The target was an Hpt domain-containing protein from Lachnospiraceae.

Target sequence: MTEEMKRELEQAGIRTEQALERFMGNEMLLERFLKKFLDDPNYGKLMKAMEEGDPKRAFEAAHTLKGVAGNLSMEPLMDAAGRITEALRKDRWEEAEALKPRIRAVYEETAGALKRIF

Starting nanobody, numbered sequentially along the chain: QVQLVESGGGLVQAGGSLRLSCAASGRTSSIFLIGWFRQAPGKEREIVGAIMWNNGLTYYADSVRGRVTISRDYAQNTVYLQMNSLKPEDTAVYYCAALSLDDPGATLKAGSYAYWGQGTQVTVSS

All complexes described here were computer models, and the binding outcomes drawn from them are predictions rather than measurements.

The first round made two edits in the binder's CDR3, L108→I and K109→R. Both original residues lay against target M24, and the leucine also reached target L29. The variant scored far below the starting design, which remained the template, the best design so far and the basis for further edits. The nanobody adopted a different pose, with both new residues only grazing target R22 and I108 also brushing G70. Losing the contacts around M24 was a plausible cause, although the edits could not be judged separately.

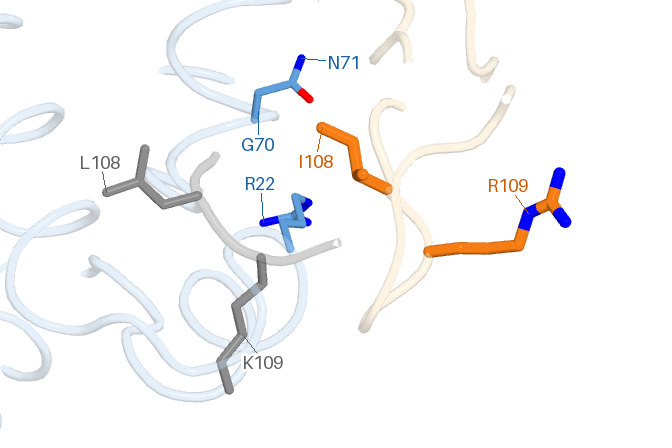
L108→I and K109→R near target R22, G70 and N71, with the old binder overlaid on the new pose, old side chains in gray, new ones in orange and target residues in blue. The close-ups each come from a single predicted structure, whose polar contacts are dashed; the description keeps to bonds found in a majority of the models.

The second round combined N55→T in CDR2 with T107→I in CDR3. N55 had rested on target K36, while T107 had touched target F23 and hydrogen-bonded to the R22 backbone through both its side chain and its main chain. This pair scored above the template and replaced it. T55 added contact with target D40, and I107 kept the main-chain bond while reaching target F33 as well as F23. Binder P104 also moved from target G70 to R22. A nonpolar side chain beside two aromatic rings may have been worth more than the lost hydroxyl bond, but either edit could have supplied the gain.

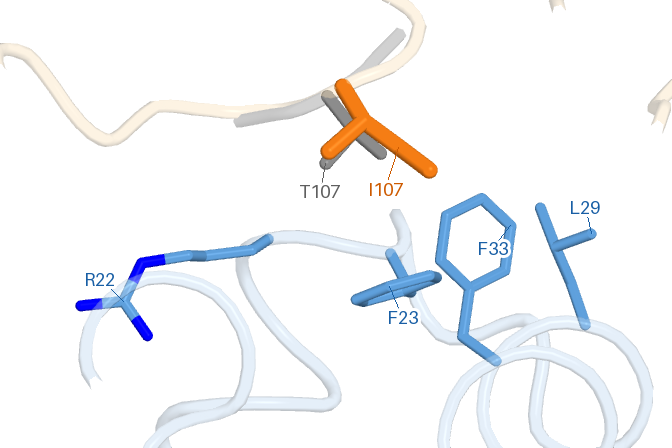
T107→I with target R22, F23, L29 and F33.

Next came N54→I and T55→E in CDR2, where N54 had hydrogen-bonded to target D40 and T55 had touched target K36 and D40. The result scored below the template. I54 settled against target P41, and E55 kept the threonine's neighbors but brought a negative charge close to D40. Repulsion between the carboxylates was one possible cost, and the missing hydrogen bond another.

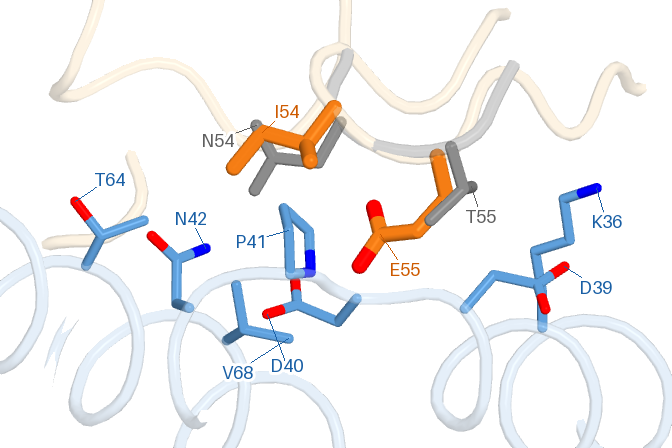
N54→I and T55→E with target K36, D39, D40, P41, N42, T64 and V68.

The fourth round introduced I107→Q and L108→I. These binder positions had covered target F23 and F33, and M24 and L29, respectively, with I107 also bonded to the R22 backbone. The design scored far below the template. Its pose shifted, leaving Q107 in faint contact with target R22 and N71, and I108 against Q18 and R22. New contacts elsewhere, including a hydrogen bond from binder Y59 to target N26, apparently could not make up for pulling CDR3 off its hydrophobic patch.

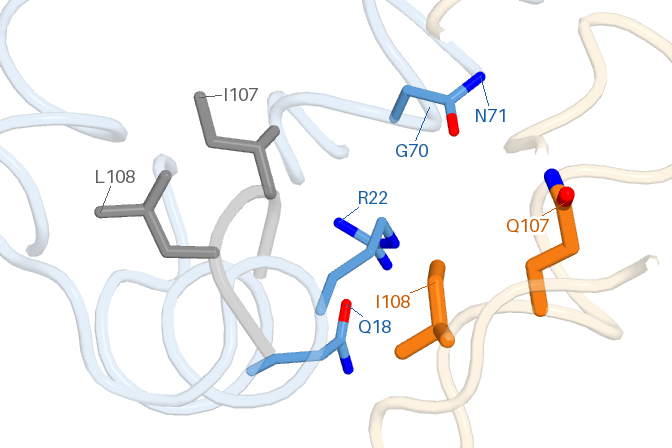
I107→Q and L108→I near target Q18, R22, G70 and N71, with the old binder overlaid on the new pose.

In the fifth round, L57→V shortened a CDR2 side chain that lay against target R32, F33 and K36. It scored about level with the template and was not carried forward. Valine reached the same residues, although binder P104 lost contact with target R22, and I107 with target F33. A smaller hydrophobic group seemed adequate here.

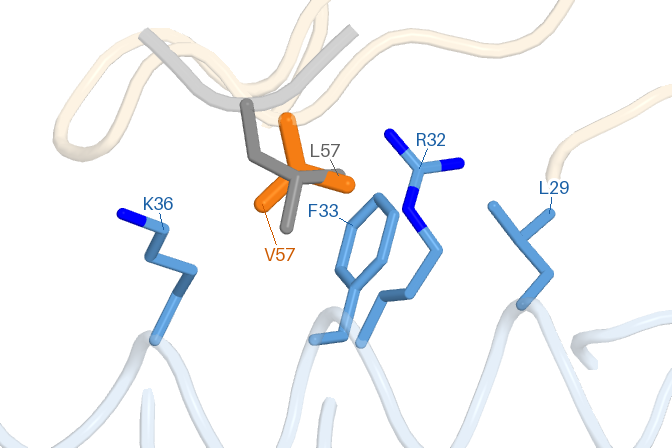
L57→V with target L29, R32, F33 and K36.

P104→T and G105→Y followed in CDR3. The proline had leaned on target R22 and N71, which the glycine only skimmed. Together the edits scored far below the template. Both new residues made only marginal contact with R22, and binder D102 lost its hydrogen bond to target H63. Proline restricts the backbone and glycine permits unusual turns, so replacing both may have disturbed the shape of the loop.

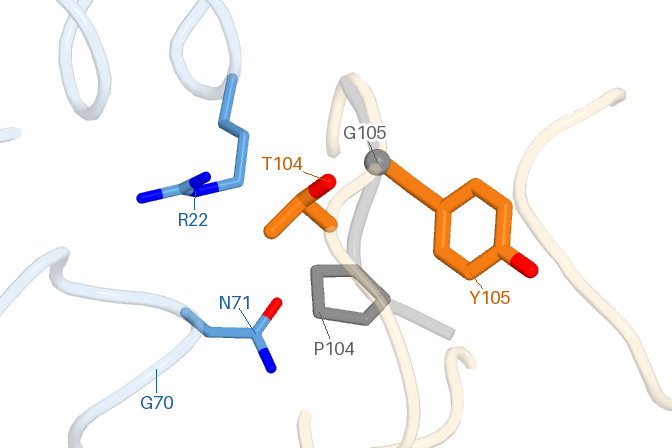
P104→T and G105→Y with target R22, G70 and N71.

The seventh round paired F32→L in CDR1 with the reversion T55→N. Binder F32 had contacted target F33 and N71, and T55 had contacted target K36 and D40. The variant scored far below the template. L32 touched target V68 and N71 but no longer F33, N55 lost D40, and binder L57, L101 and P104 also shed contacts. Removing the aromatic ring may have loosened the surrounding interface, though the reversion could have contributed.

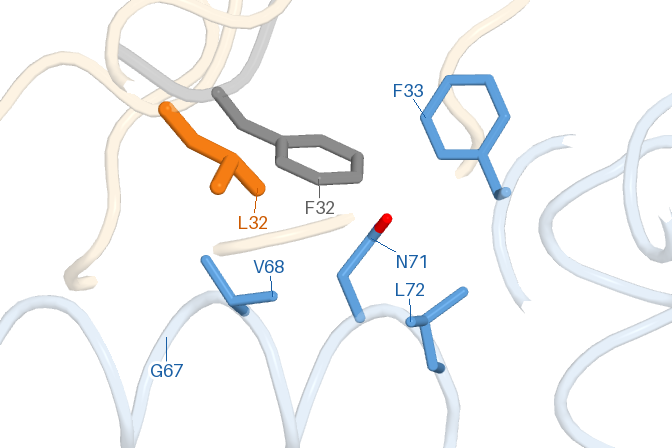
F32→L with target F33, G67, V68, N71 and L72.

F32→L was then combined with L108→I, altering both the ring beside target F33 and N71 and the leucine beside target M24 and L29. This design also scored far below the template. No reliable pose emerged, so contacts could not explain the result.

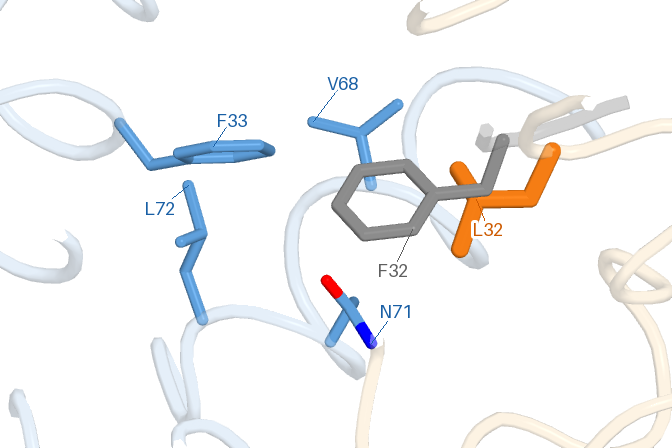
F32→L with target F33, V68, N71 and L72.

The ninth round made N54→I alone, replacing the amide that had hydrogen-bonded to target D40. It scored above the template and was carried forward. I54 lay against target P41, suggesting that nonpolar contact with the proline ring was worth more than a hydrogen bond for which water could compete. The comparison also pointed to E55 as the liability in the third round.

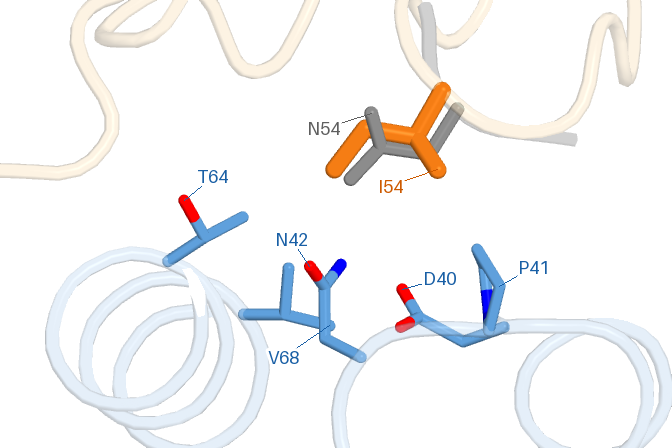
N54→I with target D40, P41, N42, T64 and V68.

The tenth round brought L101→T and G105→S to CDR3. L101 had lain across target T64, G67 and V68, with its backbone bonded to N71, whereas G105 had scarcely met target R22 and N71. The pair scored far below the template. The binder could not be placed with confidence, so any explanation was tentative: threonine may have covered the target helix poorly, or serine may have constrained the loop.

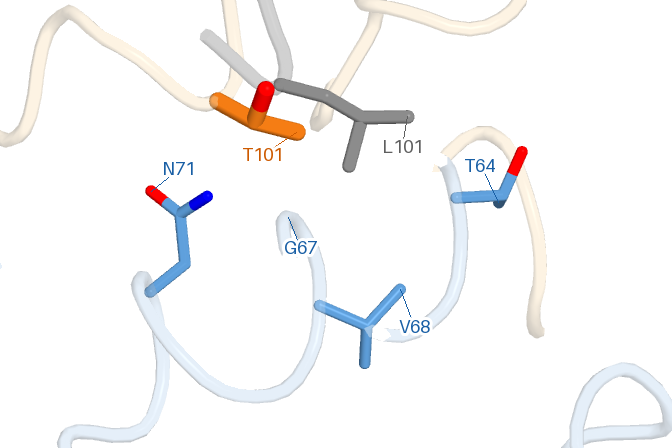
L101→T with target T64, G67, V68 and N71.

In the eleventh round, L33→E in CDR1 accompanied P104→T. Binder L33 had touched target F33, and P104 had touched target R22 and N71. The template scored far above this variant. E33 found no stable partner, and although T104 formed a backbone hydrogen bond to R22, binder L108 and K109 both left target M24. A carboxylate probably suited the aromatic surface poorly, but the loss of proline may also have mattered.

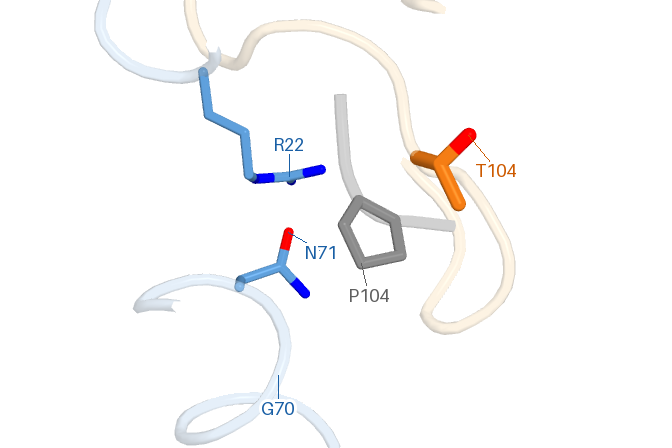
P104→T with target R22, G70 and N71.

The twelfth round isolated L108→I, at the binder position touching target M24 and L29. On its own, the edit scored far below the template. Isoleucine retained M24 but lost L29, perhaps because branching closer to the backbone altered its reach. This sensitivity to shape could have accounted for much of the decline in the earlier pairs containing the same edit.

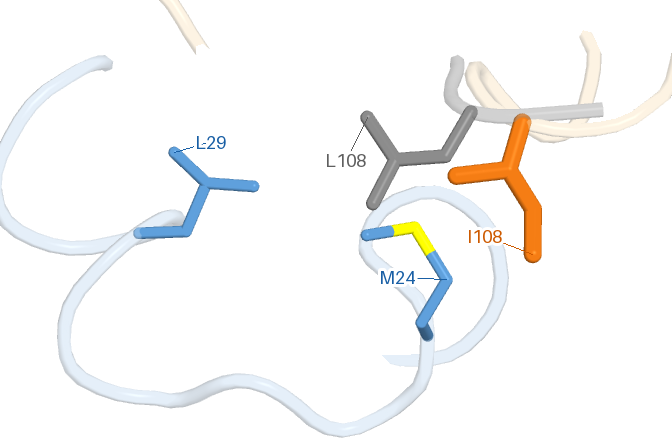
L108→I with target M24 and L29.

L57→S next revisited the CDR2 leucine that lay along target R32, F33 and K36. The serine variant scored far below the template. S57 kept only F33, and binder P104 and I107 lost the same contacts as with valine. Since valine had been tolerated, the likelier cause was the loss of nonpolar bulk against the long side chains of target R32 and K36.

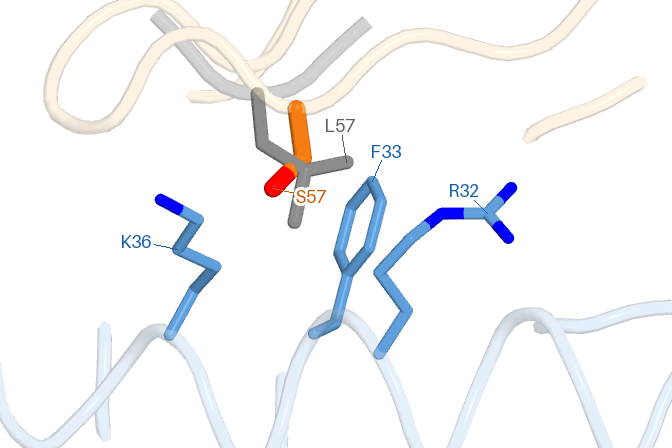
L57→S with target R32, F33 and K36.

The fourteenth round made S100→A and D103→K in CDR3. S100 had only brushed target N71, and D103 had no consistent contact with the target. The design scored above the template and took its place. A100 and K103 were no more engaged than their predecessors, and binder D102 lost its hydrogen bond to target H63, so the contacts did not explain the gain. An effect on loop conformation or overall charge was possible, with neither edit separately credited.

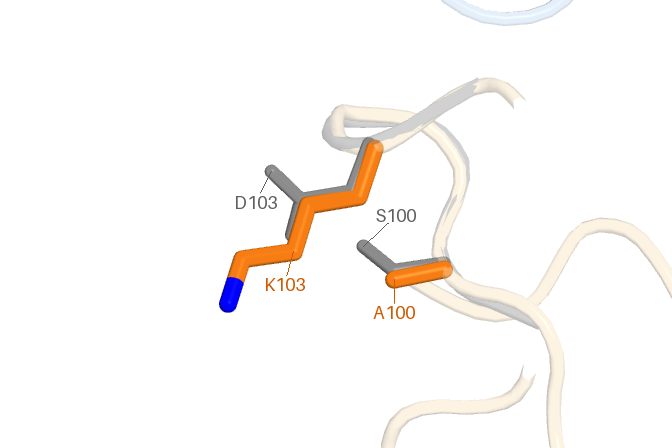
S100→A and D103→K, with no target residue near enough to be drawn.

With L33→I, the fifteenth round changed the CDR1 leucine resting on target F33. The edit scored below the template. Isoleucine still touched F33, leaving no obvious explanation in the contacts, although its different branching may have fitted less comfortably.

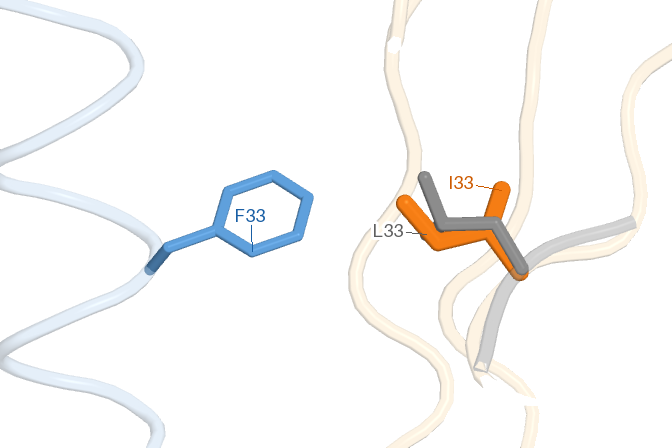
L33→I with target F33.

T58→S in CDR2 was then joined with L101→Y in CDR3. The T58 backbone had bonded to target R32, while L101 had covered target T64, G67 and V68 and bonded through its backbone to N71. This combination scored far below the template. All those contacts persisted and so did not account for the drop. Tyrosine may have been too bulky against the helix, but a cost from serine could not be excluded.

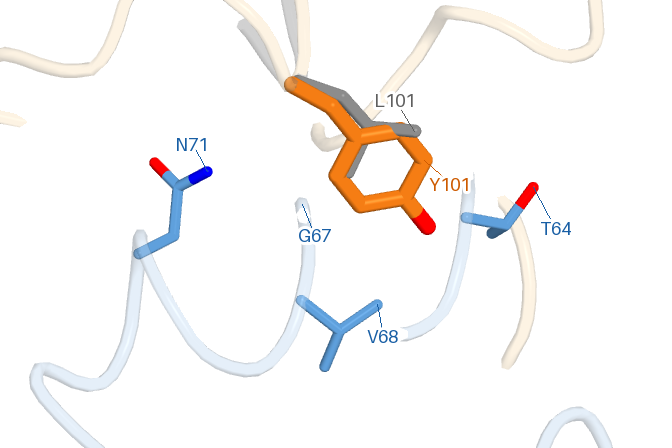
L101→Y with target T64, G67, V68 and N71.

In the seventeenth round, F32→N put a small amide in place of the binder ring that met target F33 and N71. It scored far below the template. The model gave no dependable pose to inspect, but the result, like those of the leucine variants, was consistent with a need for a large aromatic side chain here.

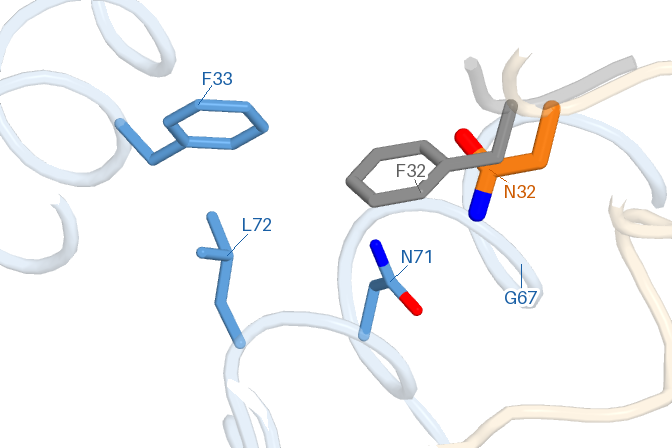
F32→N with target F33, G67, N71 and L72.

The best design was therefore the template from the fourteenth round, carrying N54→I, N55→T, S100→A, D103→K and T107→I. It scored far above the starting nanobody, and its interface was predicted with confidence.

Final sequence: QVQLVESGGGLVQAGGSLRLSCAASGRTSSIFLIGWFRQAPGKEREIVGAIMWITGLTYYADSVRGRVTISRDYAQNTVYLQMNSLKPEDTAVYYCAALALDKPGAILKAGSYAYWGQGTQVTVSS

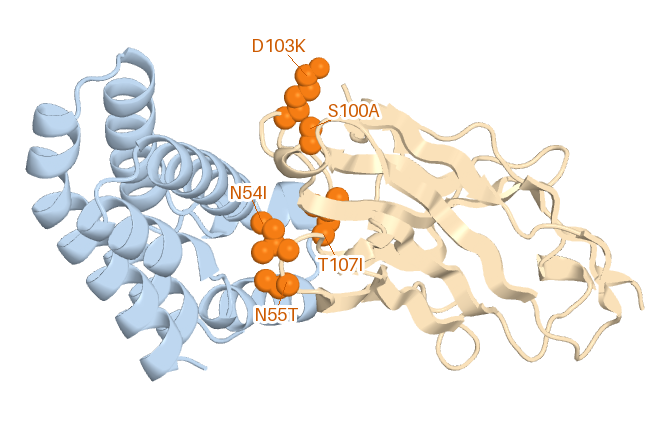
The final complex, with the target in pale blue, the binder in pale orange and side chains that differ from the start as orange spheres.

Overall, the predictions favored a binder that surrounded target F33 with hydrophobic side chains: an aromatic ring at position 32, leucine at 33, the unedited M52, leucine or valine at 57, and isoleucine at 107, which also reached target F23. On either side, they favored leucine at 101 against target T64, G67 and V68, and leucine at 108 against target M24. Isoleucine at 54 suited target P41, with a neutral threonine at 55 beside target K36. Backbone hydrogen bonds from binder positions 58, 101 and 107 to target R32, N71 and R22 completed the interface, and the best designs retained P104 and G105 in CDR3.

The predictions disfavored an acidic residue beside target D40, small polar residues at binder positions 32 and 57, and, on the weaker evidence of paired edits, polar replacements at 33, 101 and 107. Even exchanging leucine for isoleucine lowered predicted binding at 33, and did so sharply at 108, suggesting that this target required the appropriate side-chain shape as well as hydrophobicity.